# Fitting a minibinder to a LuxR-type protein from Flavobacteriaceae

A surface that mixes greasy and polar groups poses an awkward chemical problem. Hydrophobic side chains gain from being covered, while polar groups must give up water and need new partners in return. Our target, an HTH luxR-type domain-containing protein from Flavobacteriaceae, presents such a mixture across helices, strands and loops.

The target sequence: MTTHENILIGSDSSASLAAILKSLQTVNQYSFITATRMSDIIQISKSVQPVLIILSFRDNQNIINSLLSYNSNFSIPLLCLRQKNEHRELKIKEHIIVFTQSFEYGVQSNHLSTNIQGILKLIQHKATSATSCTQHSLLSNDQTKDLTRFTLELDQKKAVLDKIKERIKQLYADVDASTKAQLMSIVNTIKMTRNDRKHWDDFKRYFENINPNFLKTLSEKFPCLTAKDLKYCCYLKMNMSNEDIRLILGINQESVRTHKYRLKKKMVLKKHQDLRNYLQTFAS

The starting design, a 94-residue minibinder: DYRIRIRARSPSGDVRFILIFPPRRPDDPTLESLRRDGNSLVFTYSNFRPGAELYPTIGPADIDSIEPVDPDAPPFDYRTERRDGFTFIRIRRR

A model of the two together, with the target as the first chain:
């Protein structure tokens, strides 16, 4: 038995906790401690030193603020589960690693266990470097920190841009045609900005360090894949949600289904084959 | 503070789930810390006075023993119930 690492799960909803626990029944390398009150989260995080804290509160920001008030050097990674109607952006200090995920897709669609394993793999190399140092651990720790920060920054930017887009769309009925056309141009600019080339180049560099032969082998086996196709495959390899992939790539839901179909055709996959599963086994 | 040691057997080696619930009454004991010590769990409580109750829930696991860490500590009674893959423990201070 190799794991004594603990994951702390906090929620102010017993229904949410039950759903989270059900989704984690197949994860057997960690111990899960649940709590429902902020005071218990603080006490347990102090005494247990969990490797990850999962938060599913109506006000996750309040819990984060309380943890920082207790320990200004607080460094345990956080995974915040958001409800669909939650629009507030978390205010995060630079030294804290925070991931966000939709409660619906993480828990109800059973992606949480895979995402926890991915997060902890990315972060585990940093913890290993602090106590013992190997060549592989050092490279992975740097890549993990940079990839985590990049993902957080993208999630924050897309949430703000979505809010601005929706507020502009609400004005369409109240303005003349000339003004509406100008507002629609602004909305289109927002859509284009979310697909920043610099962010892709930075992500590609870090992704290739973590998955060194994935892109090379994929490009060699399927030379017809475009740069956008390759980005999509990278995000699937990382187990990113379809909602997040749509937002990062700037494509709508109809285009996602068409894009997936074209990708499977380019890769000569049968209709029943799952693209995400295929990519998980591809050139590890 | 009162420290309680729970020894448990789990198919995966370590106890996979530990559920911490708030006190049922305002004057019930509060959890101050939780620690692993080999194959056992050590819970530290404040205000665990005569007649007080504790309700740790763990599992899936079989309970081997529940005892005070300090052999001179005041005694308690306990009972366990398996439900939905968890072991619910009720501990009462004498």
């Amino acid at each position: 038995m190799t794991t004594h690492e603990n994951i702390l799960i906090g929620s102010d909803s017993s229904a949410s906790l039950a759903a989270i626990l059900k989704s984690l029944q197949t994860v057997n390398q960690y111990s899960f401690i649940t709590a429902t009150r902020m005071s218990d989260i603080i006490q347990i995080s102090k005494s247990v030193q969990p490797v990850l804290i999962i938060l599913s509160f109506r006000d996750n920001q309040n819990i984060i603020n309380s943890l920082l008030s207790y320990n200004s050097n607080f460094s345990i990674p956080l995974l915040c589960l958001r409800q669909k109607n939650e629009h507030r952006e978390l205010k995060i200090k630079e030294h804290i690693i925070v991931f966000t995920q939709s409660f619906e897709y993480g828990v109800q669609s059973n992606h949480l266990s895979t995402n926890i394993q991915g997060i902890l793999k990315l972060i585990q190399h940093k913890a290993t470097s602090a106590t013992s140092c190997t060549q592989h651990s050092l490279l992975s720790n740097d890549q993990t920190k940079d990839l985590t920060r990049f993902t957080l920054e993208l999630d924050q930017k897309k949430a703000v841009l979505d809010k601005i887009k929706e507020r502009i769309k609400q004005l369409y009925a109240d303005v003349d045609a000339s003004t509406k056309a100008q507002l629609m141009s602004i909305v289109n600019t927002i859509k284009m900005t979310r697909n920043d080339r610099k962010h892709w180049d930075d992500f590609k560099r870090y992704f290739e360090n973590i998955n060194p032969n994935f892109l090379k082998t994929l490009s060699e086996k399927f030379p017809c894949l475009t740069a956008k196709d390759l980005k999509y495959c990278c995000y699937l390899k990382m187990n990113m949600s379809n909602e997040d992939i749509r937002l990062i790539l700037g494509i709508n839901q109809e285009s996602v289904r068409t894009h997936k179909y074209r990708l499977k055709k380019k890769m000569v996959l049968k209709k029943h084959q799952d693209l995400r599963n295929y990519l998980q086994t591809f050139a590890s | 503070d009162y420290r309680i040691r729970i020894r448990a057997r789990s198919p995966s080696g370590d106890v996979r789930f530990i559920l911490i619930f708030p006190p049922r009454r305002p004057d019930d004991p509060t959890l101050e810390s939780l620690r692993r010590d080999g194959n056992s769990l050590v819970f530290t409580y404040s205000n665990f006075r005569p007649g007080a109750e504790l309700y740790p829930t763990i599992g899936p696991a079989d309970i081997d023993s529940i005892e005070p860490v300090d052999p001179d500590a005041p005694p308690f009674d306990y009972r366990t119930e398996r439900r939905d893959g968890f072991t619910f423990i009720r501990i009462r201070r004498r």

All structures and outcomes here come from comparing computed models, and none is measured. Each round makes a substitution in the baseline, the best design so far. At the outset the modelled interface is thin, and its only steady contact is binder I20 against target I33.

## Round 1: V15N

Binder V15 sits in a loop and has no steady contact with the target. Is a polar asparagine here predicted to make a better binder?

Prediction: No, the two are on par. The binder shifts, and N15 makes a backbone hydrogen bond to target T36. Binder L19 gains a backbone hydrogen bond to target T34, while binder T30 and L34 settle against target Q25 and A18, respectively. These new contacts bring no net benefit, so V15 stays.

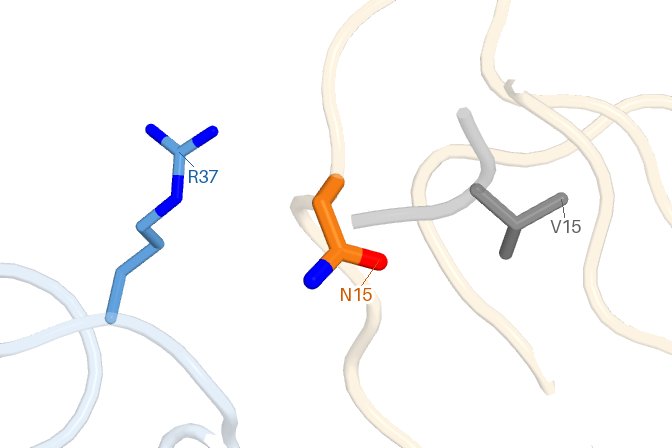
V15N near target R37, with the old binder overlaid on the new pose, the old side chain in gray, the new one in orange and target residues in blue. These views use one predicted model apiece and draw its polar contacts as dashes; the text goes by what most predictions agree on, which may be fewer bonds.

## Round 2: P22R

Binder P22, a loop residue just past the second strand, also lacks a steady partner. Would arginine be expected to hold the target more firmly?

Prediction: No, far less firmly. The variant has no reliably modelled position on the target. Proline restricts the backbone, so a long, flexible, charged replacement may loosen a turn that the binder depends on.

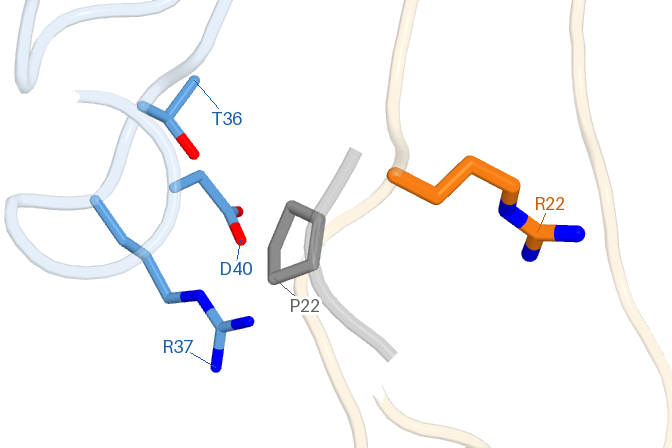
P22R placed on the earlier design's pose, with target T36, R37 and D40.

## Round 3: R16Q

Binder R16 lies in the loop leading into the second strand and has no consistent hold on the target. What is the modelled binding outcome of swapping it for glutamine?

Prediction: A large reduction. No convincing complex emerges. Glutamine can still form hydrogen bonds, but it is shorter and neutral, which suggests that arginine's reach or charge matters in a way the starting contacts do not reveal.

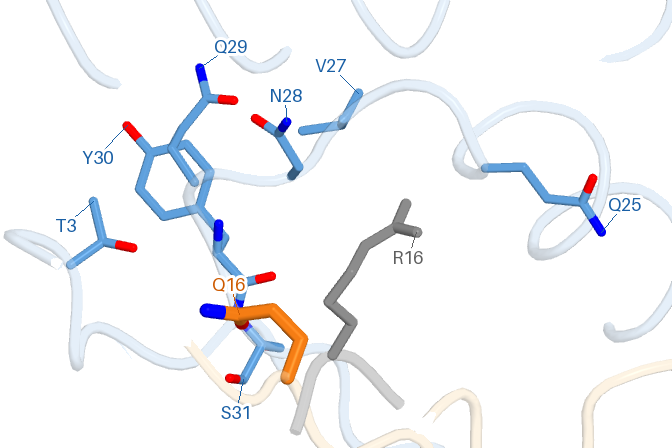
R16Q placed on the earlier design's pose, with target residues including Q25, V27 and N28.

## Round 4: L34I

Binder L34, on the third strand, makes no lasting contact with the target. What affinity change is expected from its isomer, isoleucine?

Prediction: A decrease. The binder shifts and I34 rests against target A18. Isoleucine branches closer to the backbone than leucine does, and that shape may favor a less satisfactory fit despite the added contact. L34 stays.

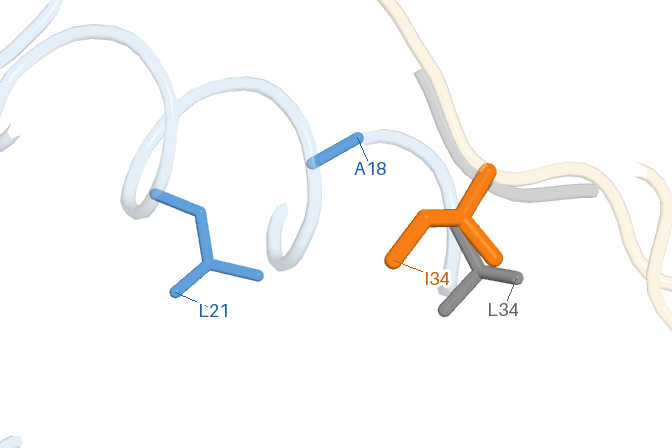
L34I with target A18 and L21, the old binder overlaid on the new pose.

## Round 5: P23Q

Binder P23 follows P22 in the loop and likewise has no regular target partner. Is glutamine here harmful or helpful?

Prediction: Very harmful, apparently. The modelled binder no longer finds a dependable place on the target. Both prolines have now resisted replacement, consistent with a loop that needs its stiffness.

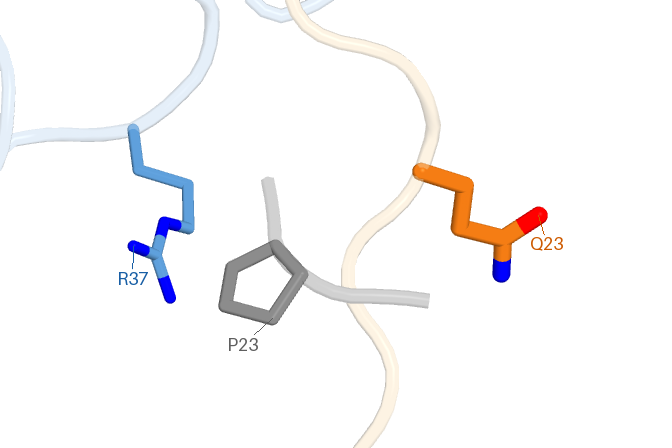
P23Q placed on the earlier design's pose, with target R37.

## Round 6: R16E

Binder R16 is still in its loop, without a steady target contact. Does reversing its charge with glutamate give a better predicted binder than the baseline?

Prediction: No, a far poorer one. Again the placement is unreliable. Since neutral glutamine also fares badly, repulsion alone is an unlikely explanation. Both replacements give up arginine's length and its positive, hydrogen-bond-donating tip.

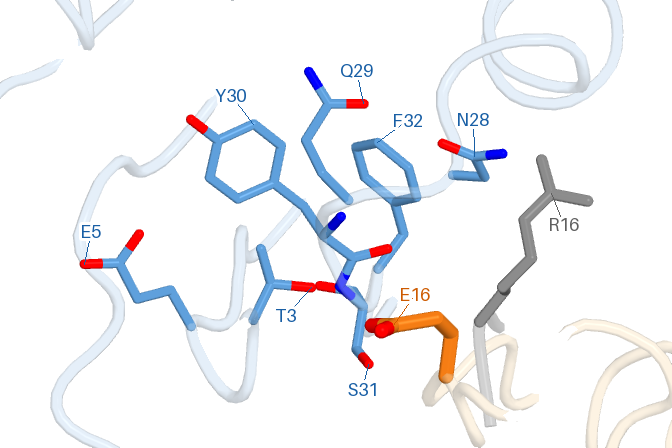
R16E placed on the earlier design's pose, with target residues including E5, N28 and F32.

## Round 7: L19M

Binder L19, on the second strand, only grazes target T34. With methionine in its place, would the modelled grip be firmer?

Prediction: No, much weaker. The variant has no well-defined docking position. Methionine is also hydrophobic, but it is unbranched and more flexible, so leucine's particular shape may be what this strand needs.

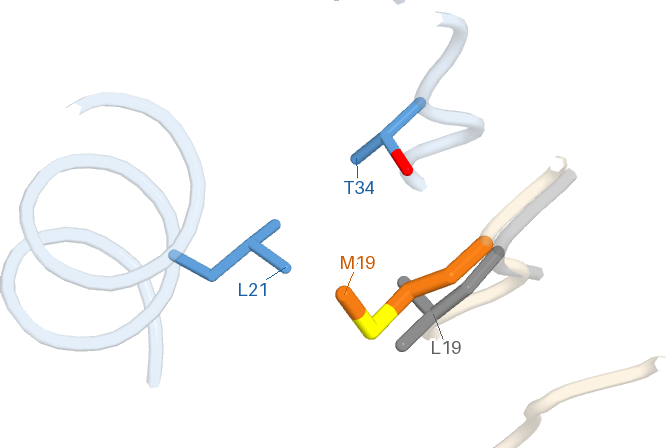
L19M with target L21 and T34.

## Round 8: D14L

Binder D14 is an acidic loop residue with no steady target contact. What is the predicted binding outcome of making it leucine?

Prediction: An improvement. The binder shifts, L14 nestles against target H4 and Y30, and binder P23 now meets target R37. Leucine can cover these ring-bearing side chains without the cost of stripping water from a carboxylate, which probably explains the gain. D14L becomes the baseline.

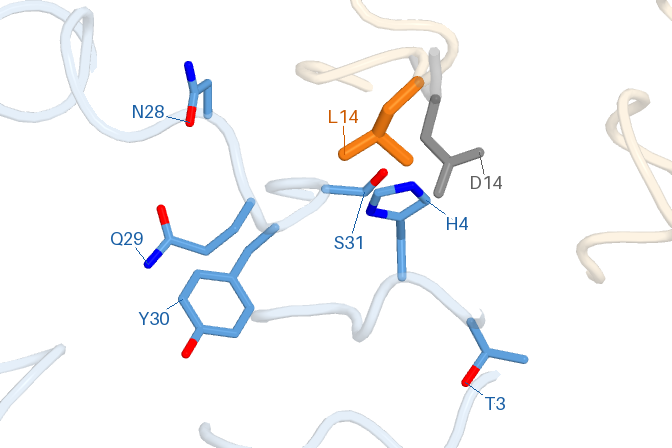
D14L with target residues including H4, Y30 and S31.

## Round 9: D84G

Binder D84 sits in a loop near the C-terminus and has no regular contact with the target. What is the expected affinity change if it becomes glycine?

Prediction: A large decrease. G84 does not engage the target either, so the contacts offer no explanation. Extra backbone freedom could unsettle the fold, but that is a guess. D84 stays.

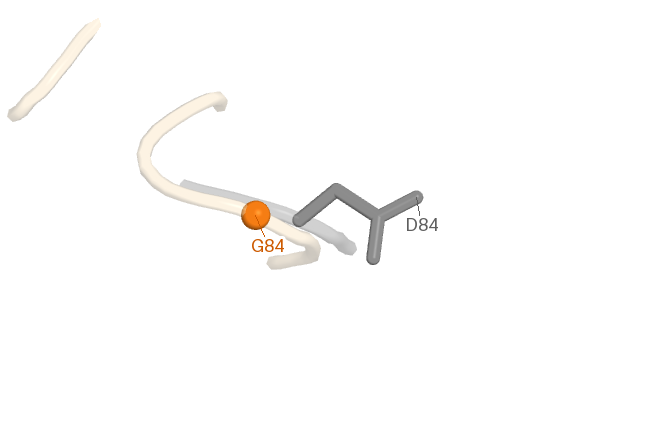
D84G, with no target residue close enough to draw.

## Round 10: L31I

Binder L31, on the third strand, has no consistent target partner. Is isoleucine here harmful or helpful to predicted binding?

Prediction: Helpful, apparently. I31 leans against target D40, in a helix. Isoleucine suits strands and may present its bulk at a better angle, giving a fit based on shape, since it cannot pair with the charge. The same swap is unfavorable at position 34, so the setting seems to matter. The baseline is now D14L+L31I.

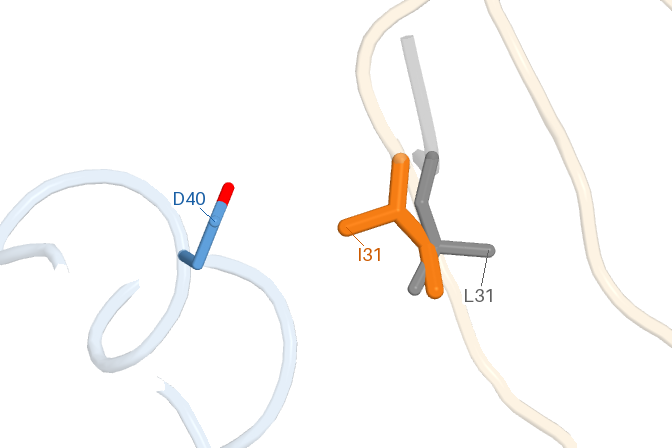
L31I with target D40.

## Round 11: I89V

Binder I89 lies on the ninth strand and makes no steady target contact. Is the smaller valine variant predicted to be the better binder?

Prediction: No, it is much poorer. The binder adopts a different pose, with V89 still not engaging the target. Losing a methylene group may disturb the binder's internal packing and so affect the interface indirectly. I89 stays.

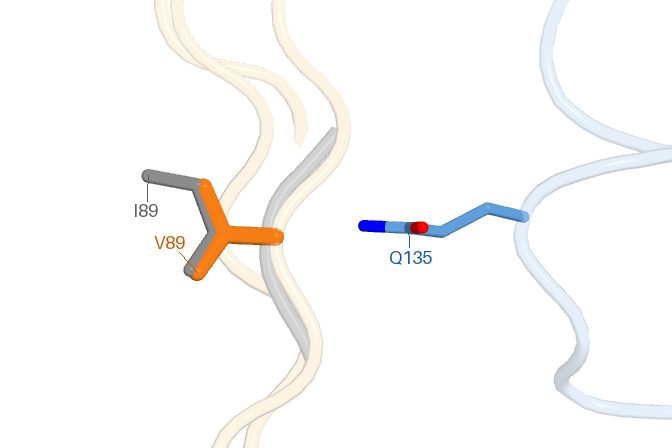
I89V with target Q135, the old binder overlaid on the new pose.

## Round 12: D84G

Binder D84 still has no steady target contact in its loop, but the baseline now includes L31I. Would glycine be expected to tighten the hold in this background?

Prediction: No, it holds about as firmly as before. G84 remains uninvolved, while target I44 trades its contact with binder I20 for one with binder I31. The contrast with round 9 may mean that I31 makes the complex more tolerant, or that the earlier prediction is fragile. The baseline is unchanged.

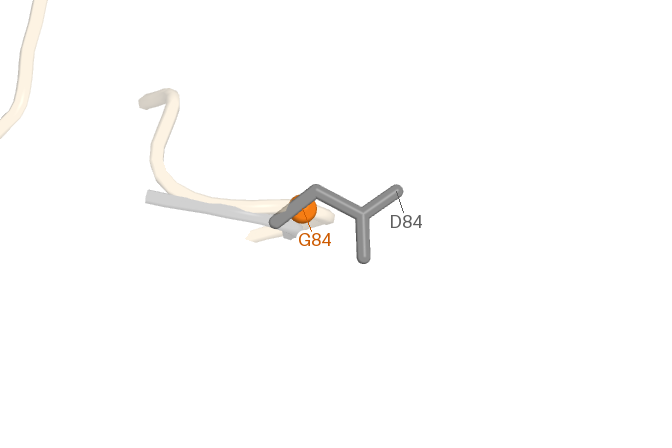
D84G in the D14L+L31I background, with no target residue close enough to draw.

## Round 13: D1L

Binder D1 is the N-terminal residue and has no lasting contact with the target. What is the computed binding outcome of leucine here?

Prediction: No meaningful shift. L1 finds no partner either. Replacing aspartate with leucine presumably pays only where there is a surface to cover, as at position 14. D1 stays.

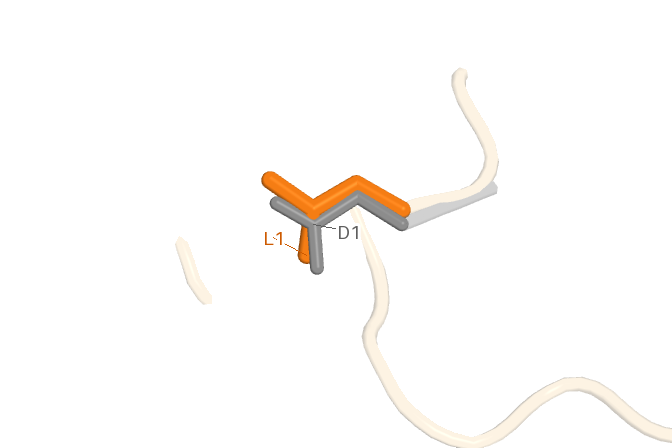
D1L, with no target residue close enough to draw.

## Round 14: I63V

Binder I63, on the seventh strand, makes no regular contact with the target. What affinity change is expected from trimming it to valine?

Prediction: A large decrease. V63 does not engage the target, yet binder I20 loses its contact with target I44, and binder R36 loses its hydrogen bond to target N6. As with I89, the larger side chain may support the fold that positions the binding face. I63 stays.

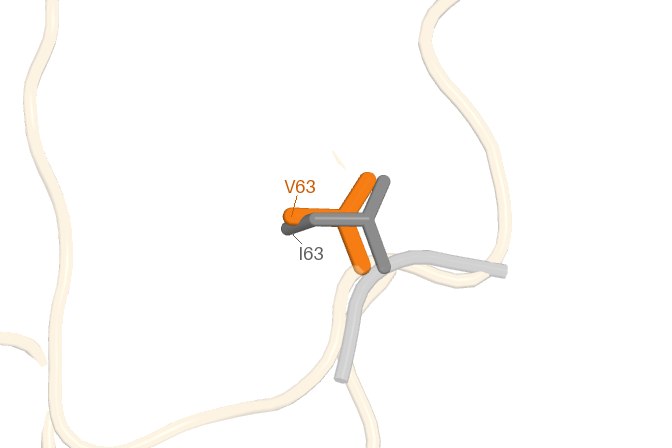
I63V, the old binder overlaid on the new pose, with no target residue close enough to draw.

## Round 15: R82Q

Binder R82, on the eighth strand, has no steady target partner. Is glutamine here harmful or helpful?

Prediction: Neither, apparently. Q82 also stays out of the interface. Binder R16 loses a hydrogen bond to target N28 with little effect on predicted binding, suggesting that this bond alone is not decisive. R82 stays.

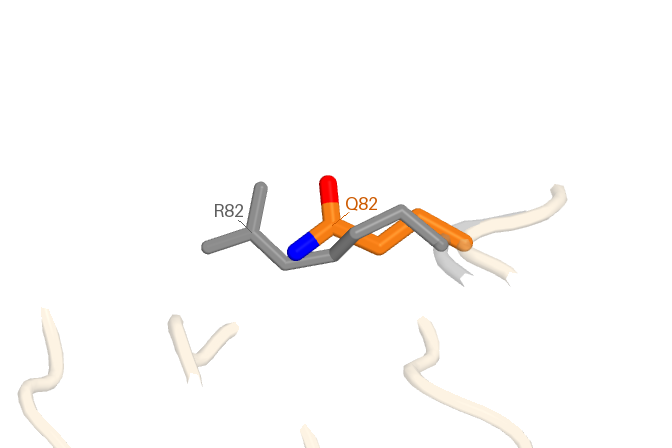
R82Q, with no target residue close enough to draw.

## The resulting design: D14L+L31I

The best design carries D14L+L31I. It is predicted to bind far better than the starting design, and its interface is modelled with confidence.

Its sequence: DYRIRIRARSPSGLVRFILIFPPRRPDDPTIESLRRDGNSLVFTYSNFRPGAELYPTIGPADIDSIEPVDPDAPPFDYRTERRDGFTFIRIRRR

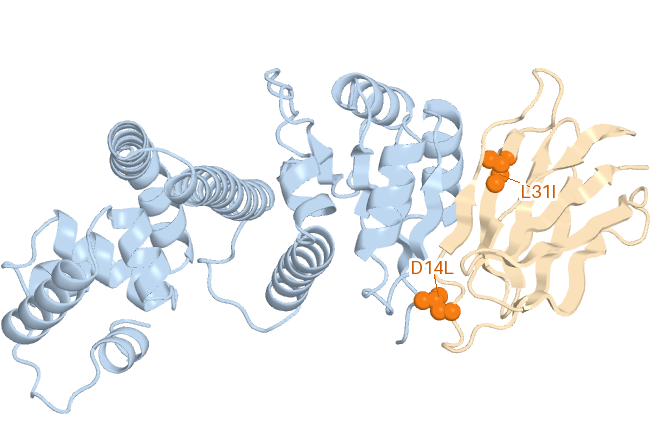
The whole final complex, with the target in pale blue, the binder in pale orange and the substituted side chains, L14 and I31, as orange spheres.

## What this target wants from a binder

The predictions favor a binder that pairs with the target's strand. Binder R16, I18 and I20 form backbone hydrogen bonds along target F32 and T34, and the backbone of binder V15 bonds to target S31. Hydrophobic side chains flank this pairing: binder F17 meets target L21 and F32, I18 meets target I33, L19 meets target T34, and I20 meets target I44. F17, I18 and I20 are never varied, so their importance rests on the structure alone.

At one end, the models favor a hydrophobic residue at binder position 14, where leucine covers target H4, Y30 and S31. They also favor arginine at 16, which reaches target N28 and the backbone of target Q25 and V27. At the other end, binder P22 and P23 rest on target R37. The binder's third strand contributes I31 against target D40, L34 against target I33 and V48 with a backbone bond to target S47, and R36 hydrogen-bonded to target N6 and S31.

The predictions argue against replacing R16 with glutamine or glutamate, exchanging the two prolines for flexible polar residues, or using methionine at 19 or isoleucine at 34, although these are tested only in the loosely docked starting design. They also favor keeping binder I63 and I89 at full size, even though neither has a steady contact with the target.